# Design review: a helical minibinder for a bacterial Roadblock/LAMTOR2 domain protein

The target was a bacterial protein containing a Roadblock/LAMTOR2 domain, and the binder was an 89-residue minibinder. The structures described here were computed, and every effect on binding came from a calculation, with no experimental measurement.

Target sequence: MNQGLNVPEELLNQIEYILTHLAEKAHTDSIVLADISGQVISINGIMDEGTPDVVAALAAGDVAAMAELSKRIGESDPHGSFFHEGESKSIYLHNIAGSFILIVIYRAETPIGLVRLFAKRAVEQLMPITEEFEKTVGPPSSYTPDGFSKGITQELNDTFPED

Starting binder sequence: SEAEIARLRAKAHEFKGATESHLAIFNQLASTLSRLQAELAAMPEDDPRRDSVELQIAITRIPMDPVKAMVIESLTQAKRYLRRAAALQ

Co-folded model of the target and the binder:
């Protein structure tokens, strides 16, 4: 799914450092950083093959739906955070300046205040990186529906070449 | 055994088909989105219908993301079954 998404090594290293710090301080199970289109930028922790991409796509849909809901109830800033408290795991989502989505998966026993504190600090550090990312990387083909479709078609052809 | 390899490859092709079906749904939504965006771009700034078209755009985009996830998941499964079959050859 990394169709045209070029992240300079310098930016990726900064992101990885920020996510590692968050994971250590909040005792997270996994972290996924994605762009607003659902393309995975970076991960922390162990996840099954394909899971980061599925999680990122679902989170992009959640963020888009929550942004529209916020707009309809009169919230002037559609960028924010929300969480889902599960029986064994919880998820914290943060829309970073309409550019990135921070997805934190953690044990339900972890106090949400701890996760929120360190996630917000991570968001503050990621904010300037979103600006540099947009200037440096440019829009990848996967930001558009056409780019996603072409990428999947190519993967299907590569995976099933004789069909 | 050859029978097991054949079963795994059949499963991979089931998920190939699912991927193609989900992608067709995505492409239909993308086509609708493109049409609505073109309609909005052609509207005068003071056209009273602008809010309605913007809402339709938002409504169209919302199901596109879950369908993306379905496409990704089914393709991942197709690849997984092919690798399992290859491991037995």
């Amino acid at each position: 799914m990394n169709q045209g998404l070029n992240v300079p090594e310098e930016l990726l290293n900064q992101i990885e450092y920020i996510l590692t710090h968050l994971a250590e301080k909040a005792h997270t199970d996994s972290i996924v950083l994605a762009d607003i289109s659902g393309q995975v930028i970076s991960i922390n922790g162990i996840m099954d093959e394909g899971t980061p991409d599925v999680v990122a796509a679902l989170a992009a849909g959640d963020v888009a739906a929550m942004a529209e809901l916020s707009k309809r109830i009169g919230e002037s800033d559609p960028h924010g955070s929300f969480f889902h408290e599960g029986e064994s795991k919880s998820i914290y989502l943060h829309n970073i300046a309409g550019s990135f989505i921070l997805i934190v998966i953690y044990r339900a026993e972890t106090p949400i205040g701890l996760v929120r504190l360190f996630a917000k600090r991570a968001v503050e550090q990621l904010m300037p990186i979103t600006e540099e990312f947009e200037k440096t990387v440019g829009p990848p083909s996967s930001y558009t529906p056409d780019g996603f479709s072409k990428g999947i078609t190519q993967e299907l052809n590569d995976t099933f070449p004789e069909d | 055994s050859e029978a097991e390899i054949a079963r795994l490859r059949a499963k991979a092709h089931e998920f190939k088909g699912a991927t193609e079906s989900h992608l067709a749904i995505f492409n239909q939504l993308a086509s609708t989105l493109s049409r609505l965006q073109a309609e909005l771009a052609a509207m005068p700034e003071d056209d009273p219908r602008r809010d309605s078209v913007e809402l339709q755009i938002a409504i169209t985009r919302i199901p596109m993301d879950p369908v993306k996830a379905m496409v990704i998941e089914s393709l991942t499964q197709a690849k997984r079954y092919l690798r399992r079959a290859a491991a037995l050859q």

The site combined a helical face of the target, from Asp53 to Glu68, with its C-terminal helical stretch and tail, from Pro145 to Asp163. Target loops bearing Ser37 and Glu49 bordered it. The binder's first helix followed the C-terminal stretch, while its second met both surfaces.

Each design carried two binder substitutions and was compared with the template, the best design up to that point.

## The target's tail and helical face

With histidine 13 to glutamine and alanine 69 to tyrosine, predicted affinity was lower than the template's. His13 had rested against target Phe160 and hydrogen-bonded to target Asp163, whereas glutamine only grazed them. Ala69 had fitted against target Leu58, but tyrosine lay loosely near target Gln3, Gly4 and Gln39. The binder shifted, and its Arg83 lost a salt bridge to target Glu49. The ring may have been too large for the space.

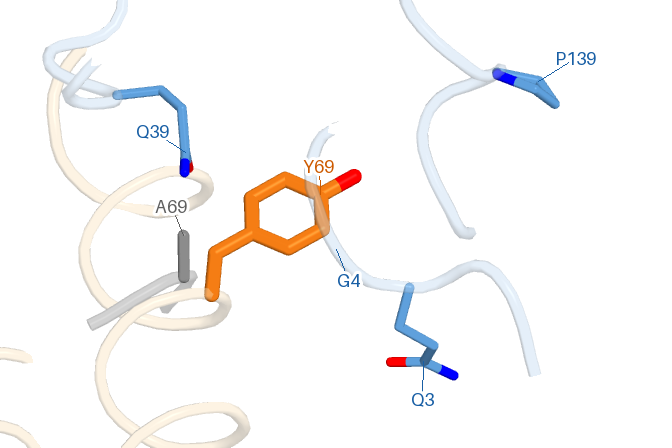
Binder alanine 69 to tyrosine near target Gln3, Gly4 and Gln39, with the earlier binder overlaid on the new pose (old side chain gray, new one orange, target residues blue). Only one of the repeated predictions is pictured each time, with dashes for its possible hydrogen bonds; some don't hold up in repeat predictions, and the text doesn't count them.

Glutamate 20 to glycine with alanine 78 to leucine made for a far worse predicted binder. No reliable pose emerged. Glu20 had only brushed target Leu156, while Ala78 sat against target Phe160. Glycine could have destabilized the first helix, or leucine could have crowded the phenylalanine.

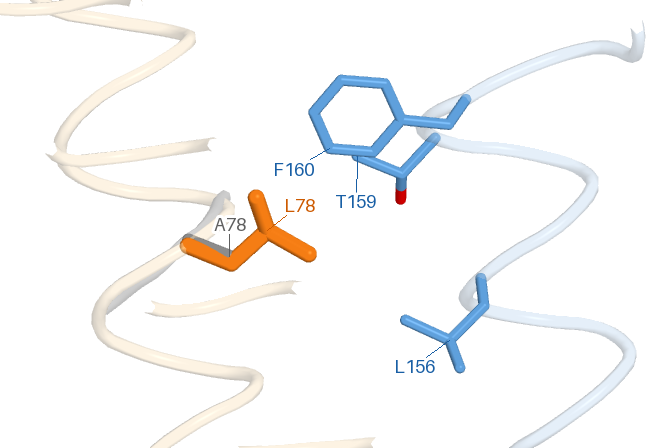
Binder alanine 78 to leucine beside target Leu156, Thr159 and Phe160.

For lysine 16 to methionine with lysine 68 to serine, the computed verdict was strongly detrimental. This complex could not be placed with confidence either. Lys16 had lain against target Phe160 and formed a salt bridge with target Asp163. Lys68 had touched target Phe148 and hydrogen-bonded to the backbone of target Ser37. Methionine lacks the charge for the first role, and serine probably lacked the reach for the second.

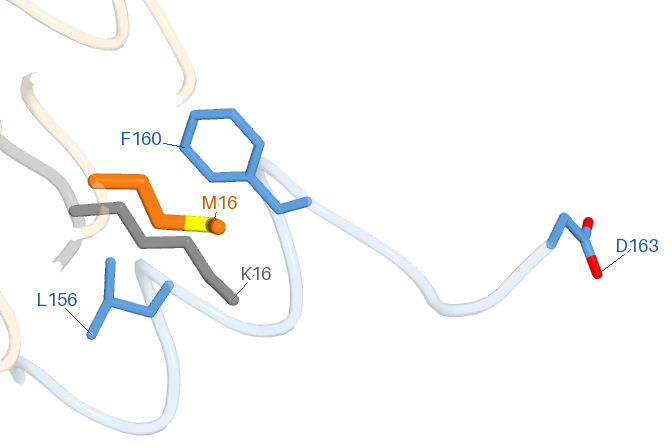
Binder lysine 16 to methionine near target Leu156, Phe160 and Asp163.

My read of the prediction for lysine 16 to tryptophan with arginine 80 to alanine was a large loss in affinity. The pose was again uncertain. Neither new side chain could replace the old polar links, from Lys16 to target Asp163 and from Arg80 to the backbone of target Glu49.

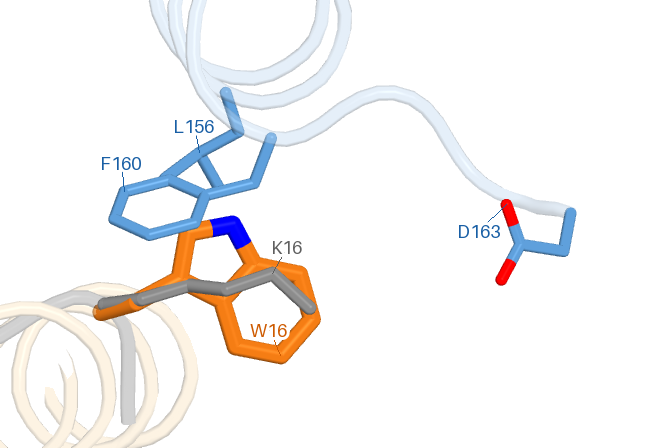
Binder lysine 16 to tryptophan near target Leu156, Phe160 and Asp163.

## The C-terminal stretch and its neighbours

Histidine 22 to tyrosine with valine 71 to isoleucine left the binder's modelled hold about as it was. Position 22 had no lasting contact with the target in either form. Isoleucine met target Phe148 and Ile152 just as valine had, so this hydrophobic patch seemed to accept an extra carbon. The starting design remained the template.

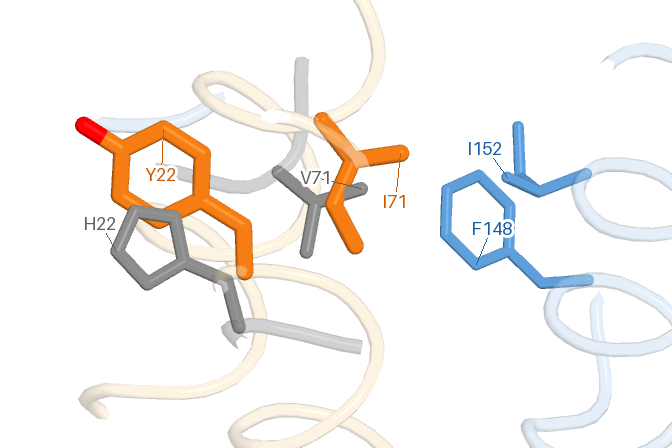
Binder valine 71 to isoleucine and histidine 22 to tyrosine, with target Phe148 and Ile152.

The predicted consequence of lysine 16 to glutamate with alanine 69 to lysine was greatly weakened binding. There was no dependable pose to inspect. Glutamate would bring a negative charge toward target Asp163, and lysine would put a long, charged chain where alanine had met target Leu58. Either could have been enough.

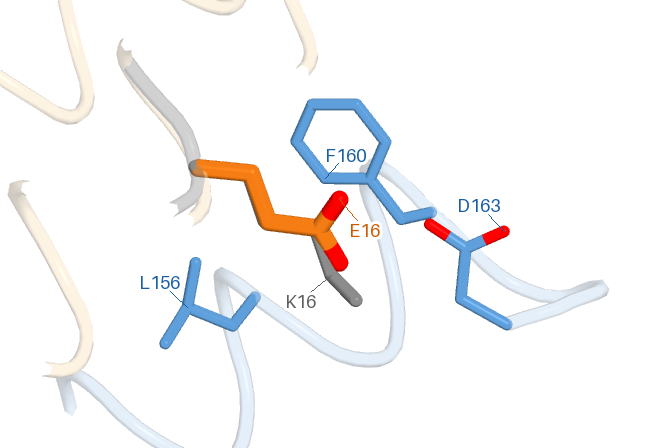
Binder lysine 16 to glutamate, overlaid on the earlier design's pose, near target Leu156, Phe160 and Asp163.

The design with glutamate 20 to arginine and lysine 68 to leucine had lower computed affinity. Position 20 still made only glancing contact with target Leu156. Leu68 kept target Phe148 and reached target Tyr143, but could not hydrogen-bond to the target's Ser37 backbone. Nearby packing also changed, with binder Asp65 leaving target Ala60, so no single cause stood out.

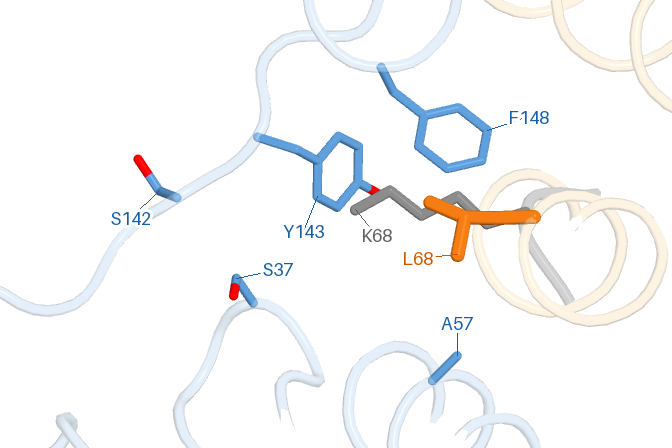
Binder lysine 68 to leucine among target Ser37, Ala57, Tyr143 and Phe148.

## The alanine-rich face and the Phe148 patch

Proline 48 to glutamate with aspartate 65 to phenylalanine made for a better binder in the prediction. Position 48, in a binder loop, made no steady contact before or after. Asp65 had lain over target Ala60 and Gly61, hydrogen-bonding to the glycine's backbone. Phenylalanine gave up that bond but also covered target Ser37 and Ala64, and binder Ile62 gained contact with Ala64 too.

Small side chains leave a shallow surface that plausibly suits a flat, nonpolar ring better than a carboxylate, which is costly to bury. The loop substitution may also have contributed. Both were carried forward in the new template.

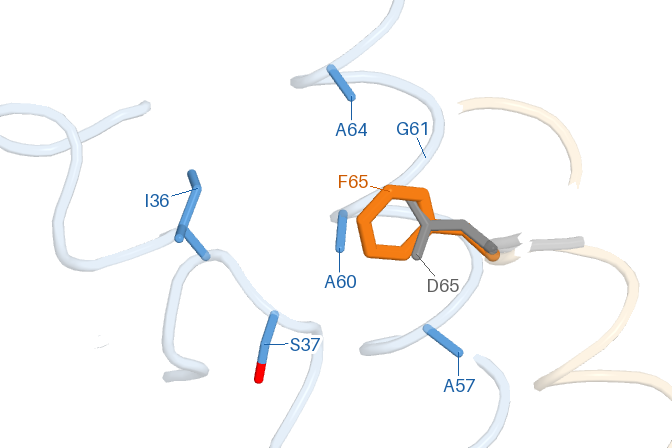
Binder aspartate 65 to phenylalanine over target Ser37, Ala60, Gly61 and Ala64.

Phenylalanine 26 to leucine with lysine 68 to alanine was computed to be detrimental. Both positions still touched target Phe148. However, Leu26 no longer reached target Pro145, and Ala68 lost both the bond to target Ser37 and a contact that lysine made with target Ala57 in this template. Shrinking both side chains probably left the region underfilled.

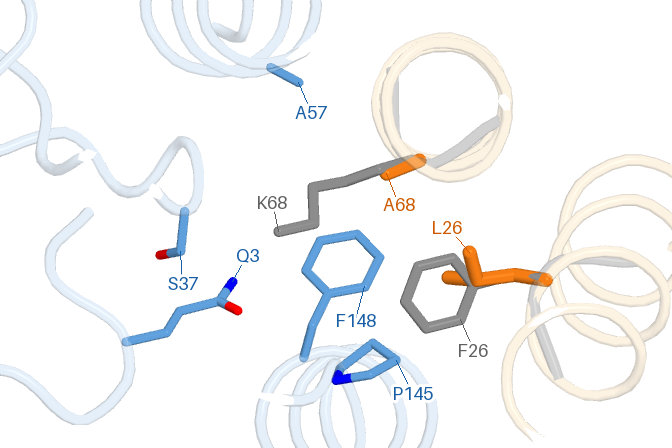
Binder lysine 68 to alanine and phenylalanine 26 to leucine, with target Ser37, Ala57, Pro145 and Phe148.

Alanine 12 to arginine with valine 71 to tyrosine looked, from the prediction, like a large loss in affinity. Arg12 kept alanine's contact with target Phe160, bonded to the backbone of target Thr159 and formed a salt bridge with target Asp163. Meanwhile binder Lys16 lost Asp163 and binder His13 lost Phe160, so the new links seemed to come at the expense of old ones. Tyr71 retained target Ile152 but lost target Phe148, perhaps because the ring did not fit.

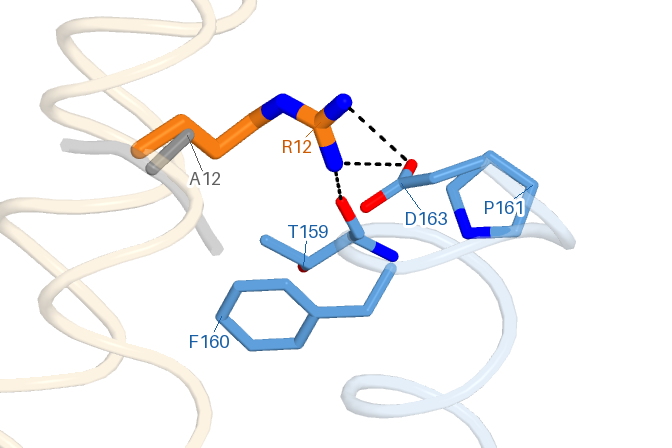
Binder alanine 12 to arginine beside target Thr159, Phe160 and Asp163.

Leucine 23 to isoleucine with valine 71 to alanine left the predicted grip essentially unchanged. Ile23 kept target Ile152 but lost target Ser149, and Ala71 only skimmed target Phe148 and Ile152. Neighbours may have compensated, since binder Phe26 now reached Ser149 and binder Leu75 reached Ile152.

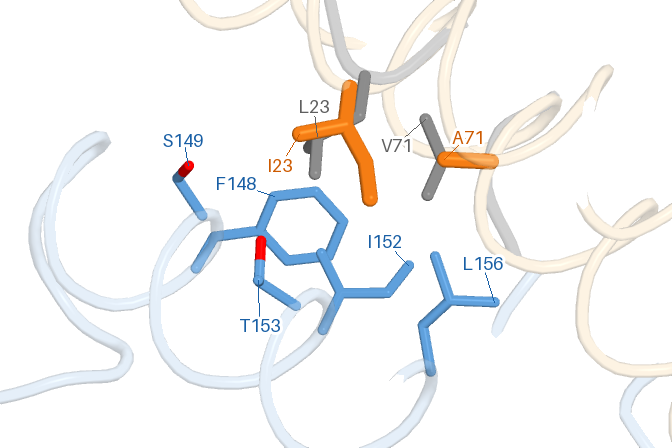
Binder leucine 23 to isoleucine and valine 71 to alanine, with target Phe148, Ser149 and Ile152.

## The Glu49 loop and the adjoining helix

Glutamate 73 to leucine with arginine 83 to glutamine resulted in weakened modelled binding. Position 73 stayed at the fringe of target Val54. Neutral Gln83 could not maintain arginine's salt bridge to target Glu49, and binder Thr76 and Arg80 lost their contacts with that residue as well. Release of this loop was the likelier explanation.

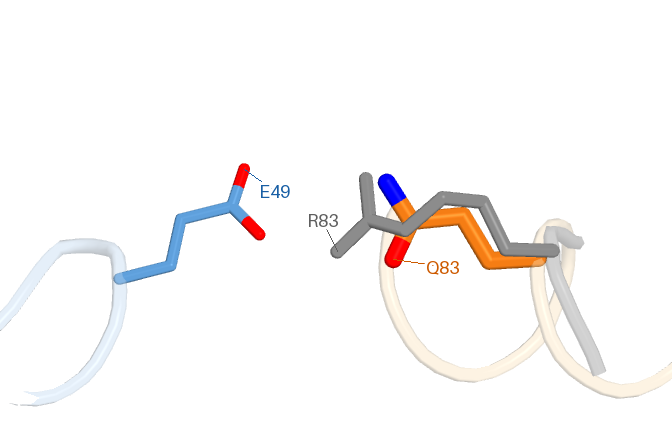
Binder arginine 83 to glutamine opposite target Glu49.

With lysine 68 to isoleucine and glutamate 73 to tyrosine, predicted affinity was similar to the template's. Tyr73, like glutamate, hardly met target Val54. Ile68 gave up the bond to target Ser37 but preserved packing against target Ala57 and Phe148, although binder Ile72 slipped off Phe148. The hydrogen bond therefore appeared dispensable when a suitably shaped side chain filled the space. The template was kept.

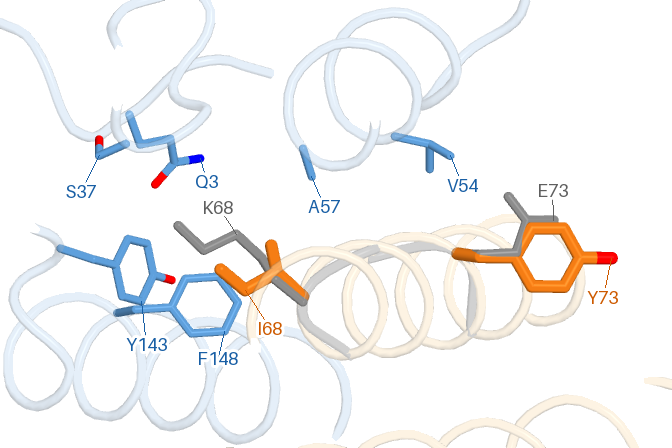
Binder lysine 68 to isoleucine and glutamate 73 to tyrosine, with target Ser37, Val54, Ala57 and Phe148.

Arginine 61 to threonine with alanine 69 to glycine gave a binder that was expected to be worse. Threonine lost arginine's faint contact with target Ala64. Gly69 lost target Leu58 and lay only loosely near target Val54 and Ala57. Glycine also favors helices less than alanine does. Together with the tyrosine and lysine designs, this suggested a space suited to a methyl group, though none isolated position 69.

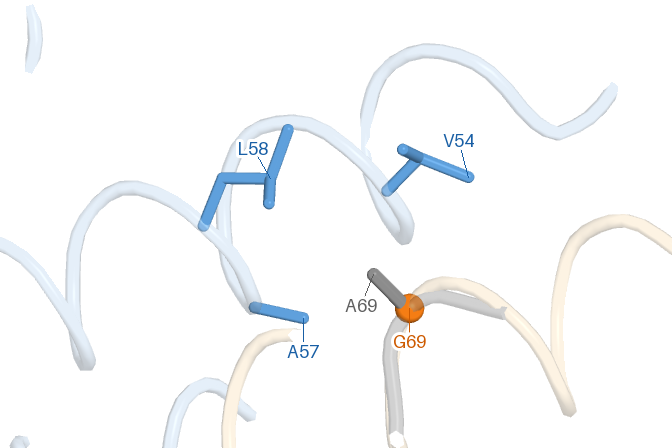
Binder alanine 69 to glycine beside target Val54, Ala57 and Leu58.

## The acidic tail and the surface around Gly61

The computed verdict on histidine 13 to arginine with phenylalanine 26 to tyrosine was that they mattered little. Arg13 stayed against target Phe160 and replaced the hydrogen bond to target Asp163 with a salt bridge. Tyr26 retained target Pro145 and Phe148. Each apparently did its predecessor's job, and neither was carried forward.

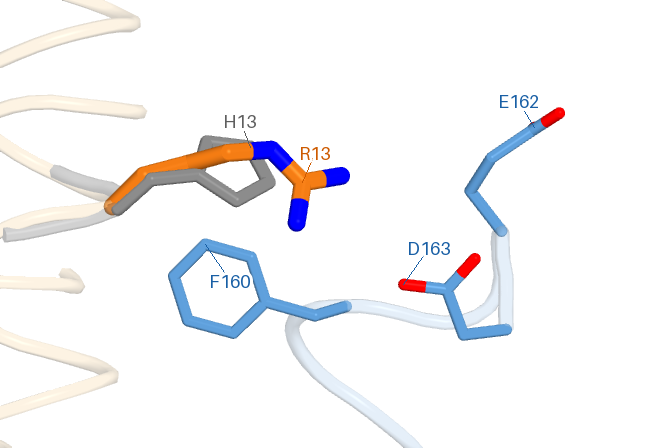
Binder histidine 13 to arginine near target Phe160, Glu162 and Asp163.

I read the prediction for lysine 16 to arginine with phenylalanine 65 to methionine as a loss in affinity. Arg16 kept target Phe160 but moved its salt bridge from target Asp163 to Glu162, and binder His13 lost its bond to Asp163. Met65 covered target Ala60 and Gly61 without reaching Ser37 or Ala64. Preserving charge and hydrophobicity seemed insufficient when the shapes changed.

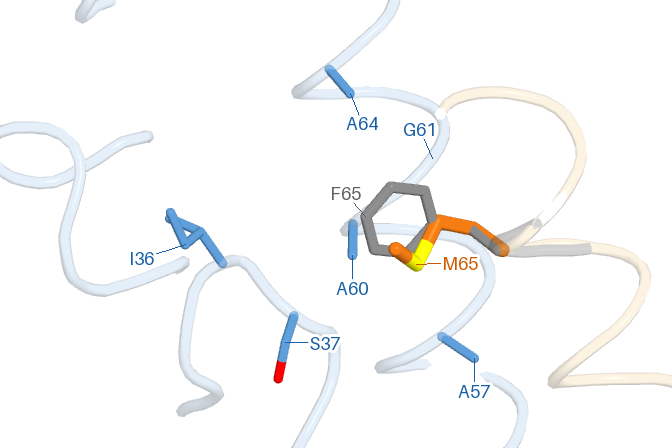
Binder phenylalanine 65 to methionine over target Ser37, Ala60, Gly61 and Ala64.

Proline 63 to glutamine with valine 71 to isoleucine tightened the binder's predicted hold. Position 63 had no steady target contact in either form, and Ile71 kept valine's partners, target Phe148 and Ile152. Binder Leu55 gained target Glu68, while binder Phe65 lost target Ala64 and binder Ile72 lost target Phe148.

These contacts did not explain the gain. Ile71 had been part of a neutral design on the earlier template, so removing a proline from the second helix may have helped, but that was not tested alone. This design became the template.

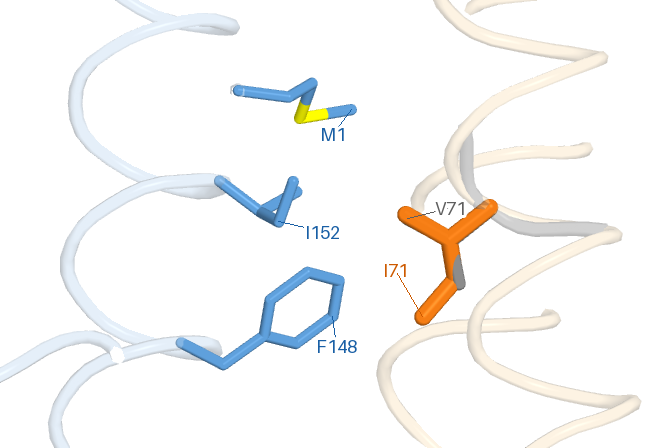
Binder valine 71 to isoleucine with target Met1, Phe148 and Ile152.

The modelled consequence of histidine 13 to arginine with phenylalanine 65 to histidine was much weaker binding. Arg13 formed a salt bridge with target Asp163 but this time lost target Phe160. His65 met the same target residues as phenylalanine (Ser37, Ala60 and Gly61), while binder Lys68 lost target Ala57. Because Arg13 had been tolerated earlier, the more polar ring at 65 was the stronger suspect, though its contacts alone did not show why.

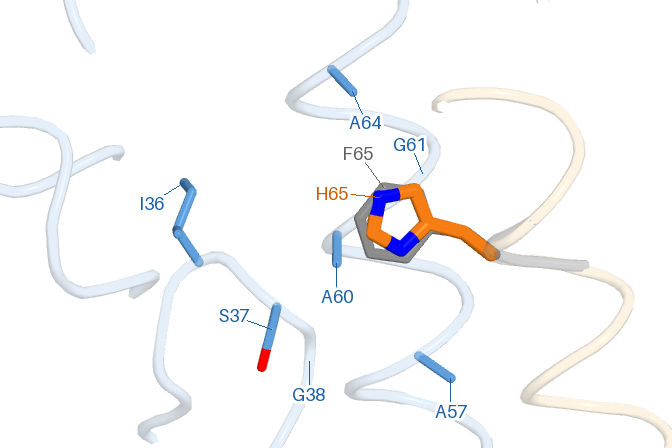
Binder phenylalanine 65 to histidine over target Ser37, Ala60 and Gly61.

## The resulting interface

The best design overall carried proline 48 to glutamate, proline 63 to glutamine, aspartate 65 to phenylalanine and valine 71 to isoleucine. It was predicted to bind far better than the starting design, with a confidently modelled interface.

Final binder sequence: SEAEIARLRAKAHEFKGATESHLAIFNQLASTLSRLQAELAAMPEDDERRDSVELQIAITRIQMFPVKAMIIESLTQAKRYLRRAAALQ

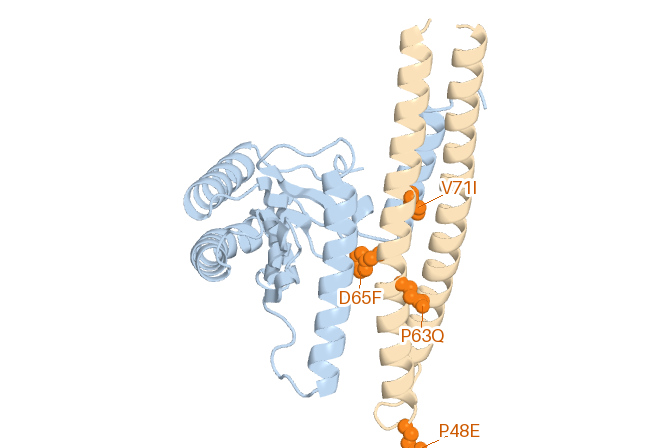
The final complex, with the target pale blue, the binder pale orange and the side chains that differ from the start as orange spheres.

Since substitutions always came in pairs, the preferences at individual positions were inferences. On the target's alanine-rich face, the predictions favored phenylalanine at binder position 65 over aspartate, methionine or histidine, and alanine at 69 against target Leu58. Along the target's Pro145, Phe148 and Ile152, they favored an aromatic ring at binder position 26, leucine or isoleucine at 23, lysine or isoleucine at 68, and a modest aliphatic side chain at 71.

Around target Phe160 and Asp163, the favored binder residues were alanine at 12 and 78, histidine at 13 (with arginine tolerated in one design) and lysine at 16, where every design with a replacement fared worse. Binder Arg80 and Arg83 appeared worth keeping for target Glu49. The predictions argued against bulky side chains at binder positions 12, 69, 71 and 78, glycine in the binder's helices, and removing the positive charges that faced the target's acidic tail and Glu49 loop.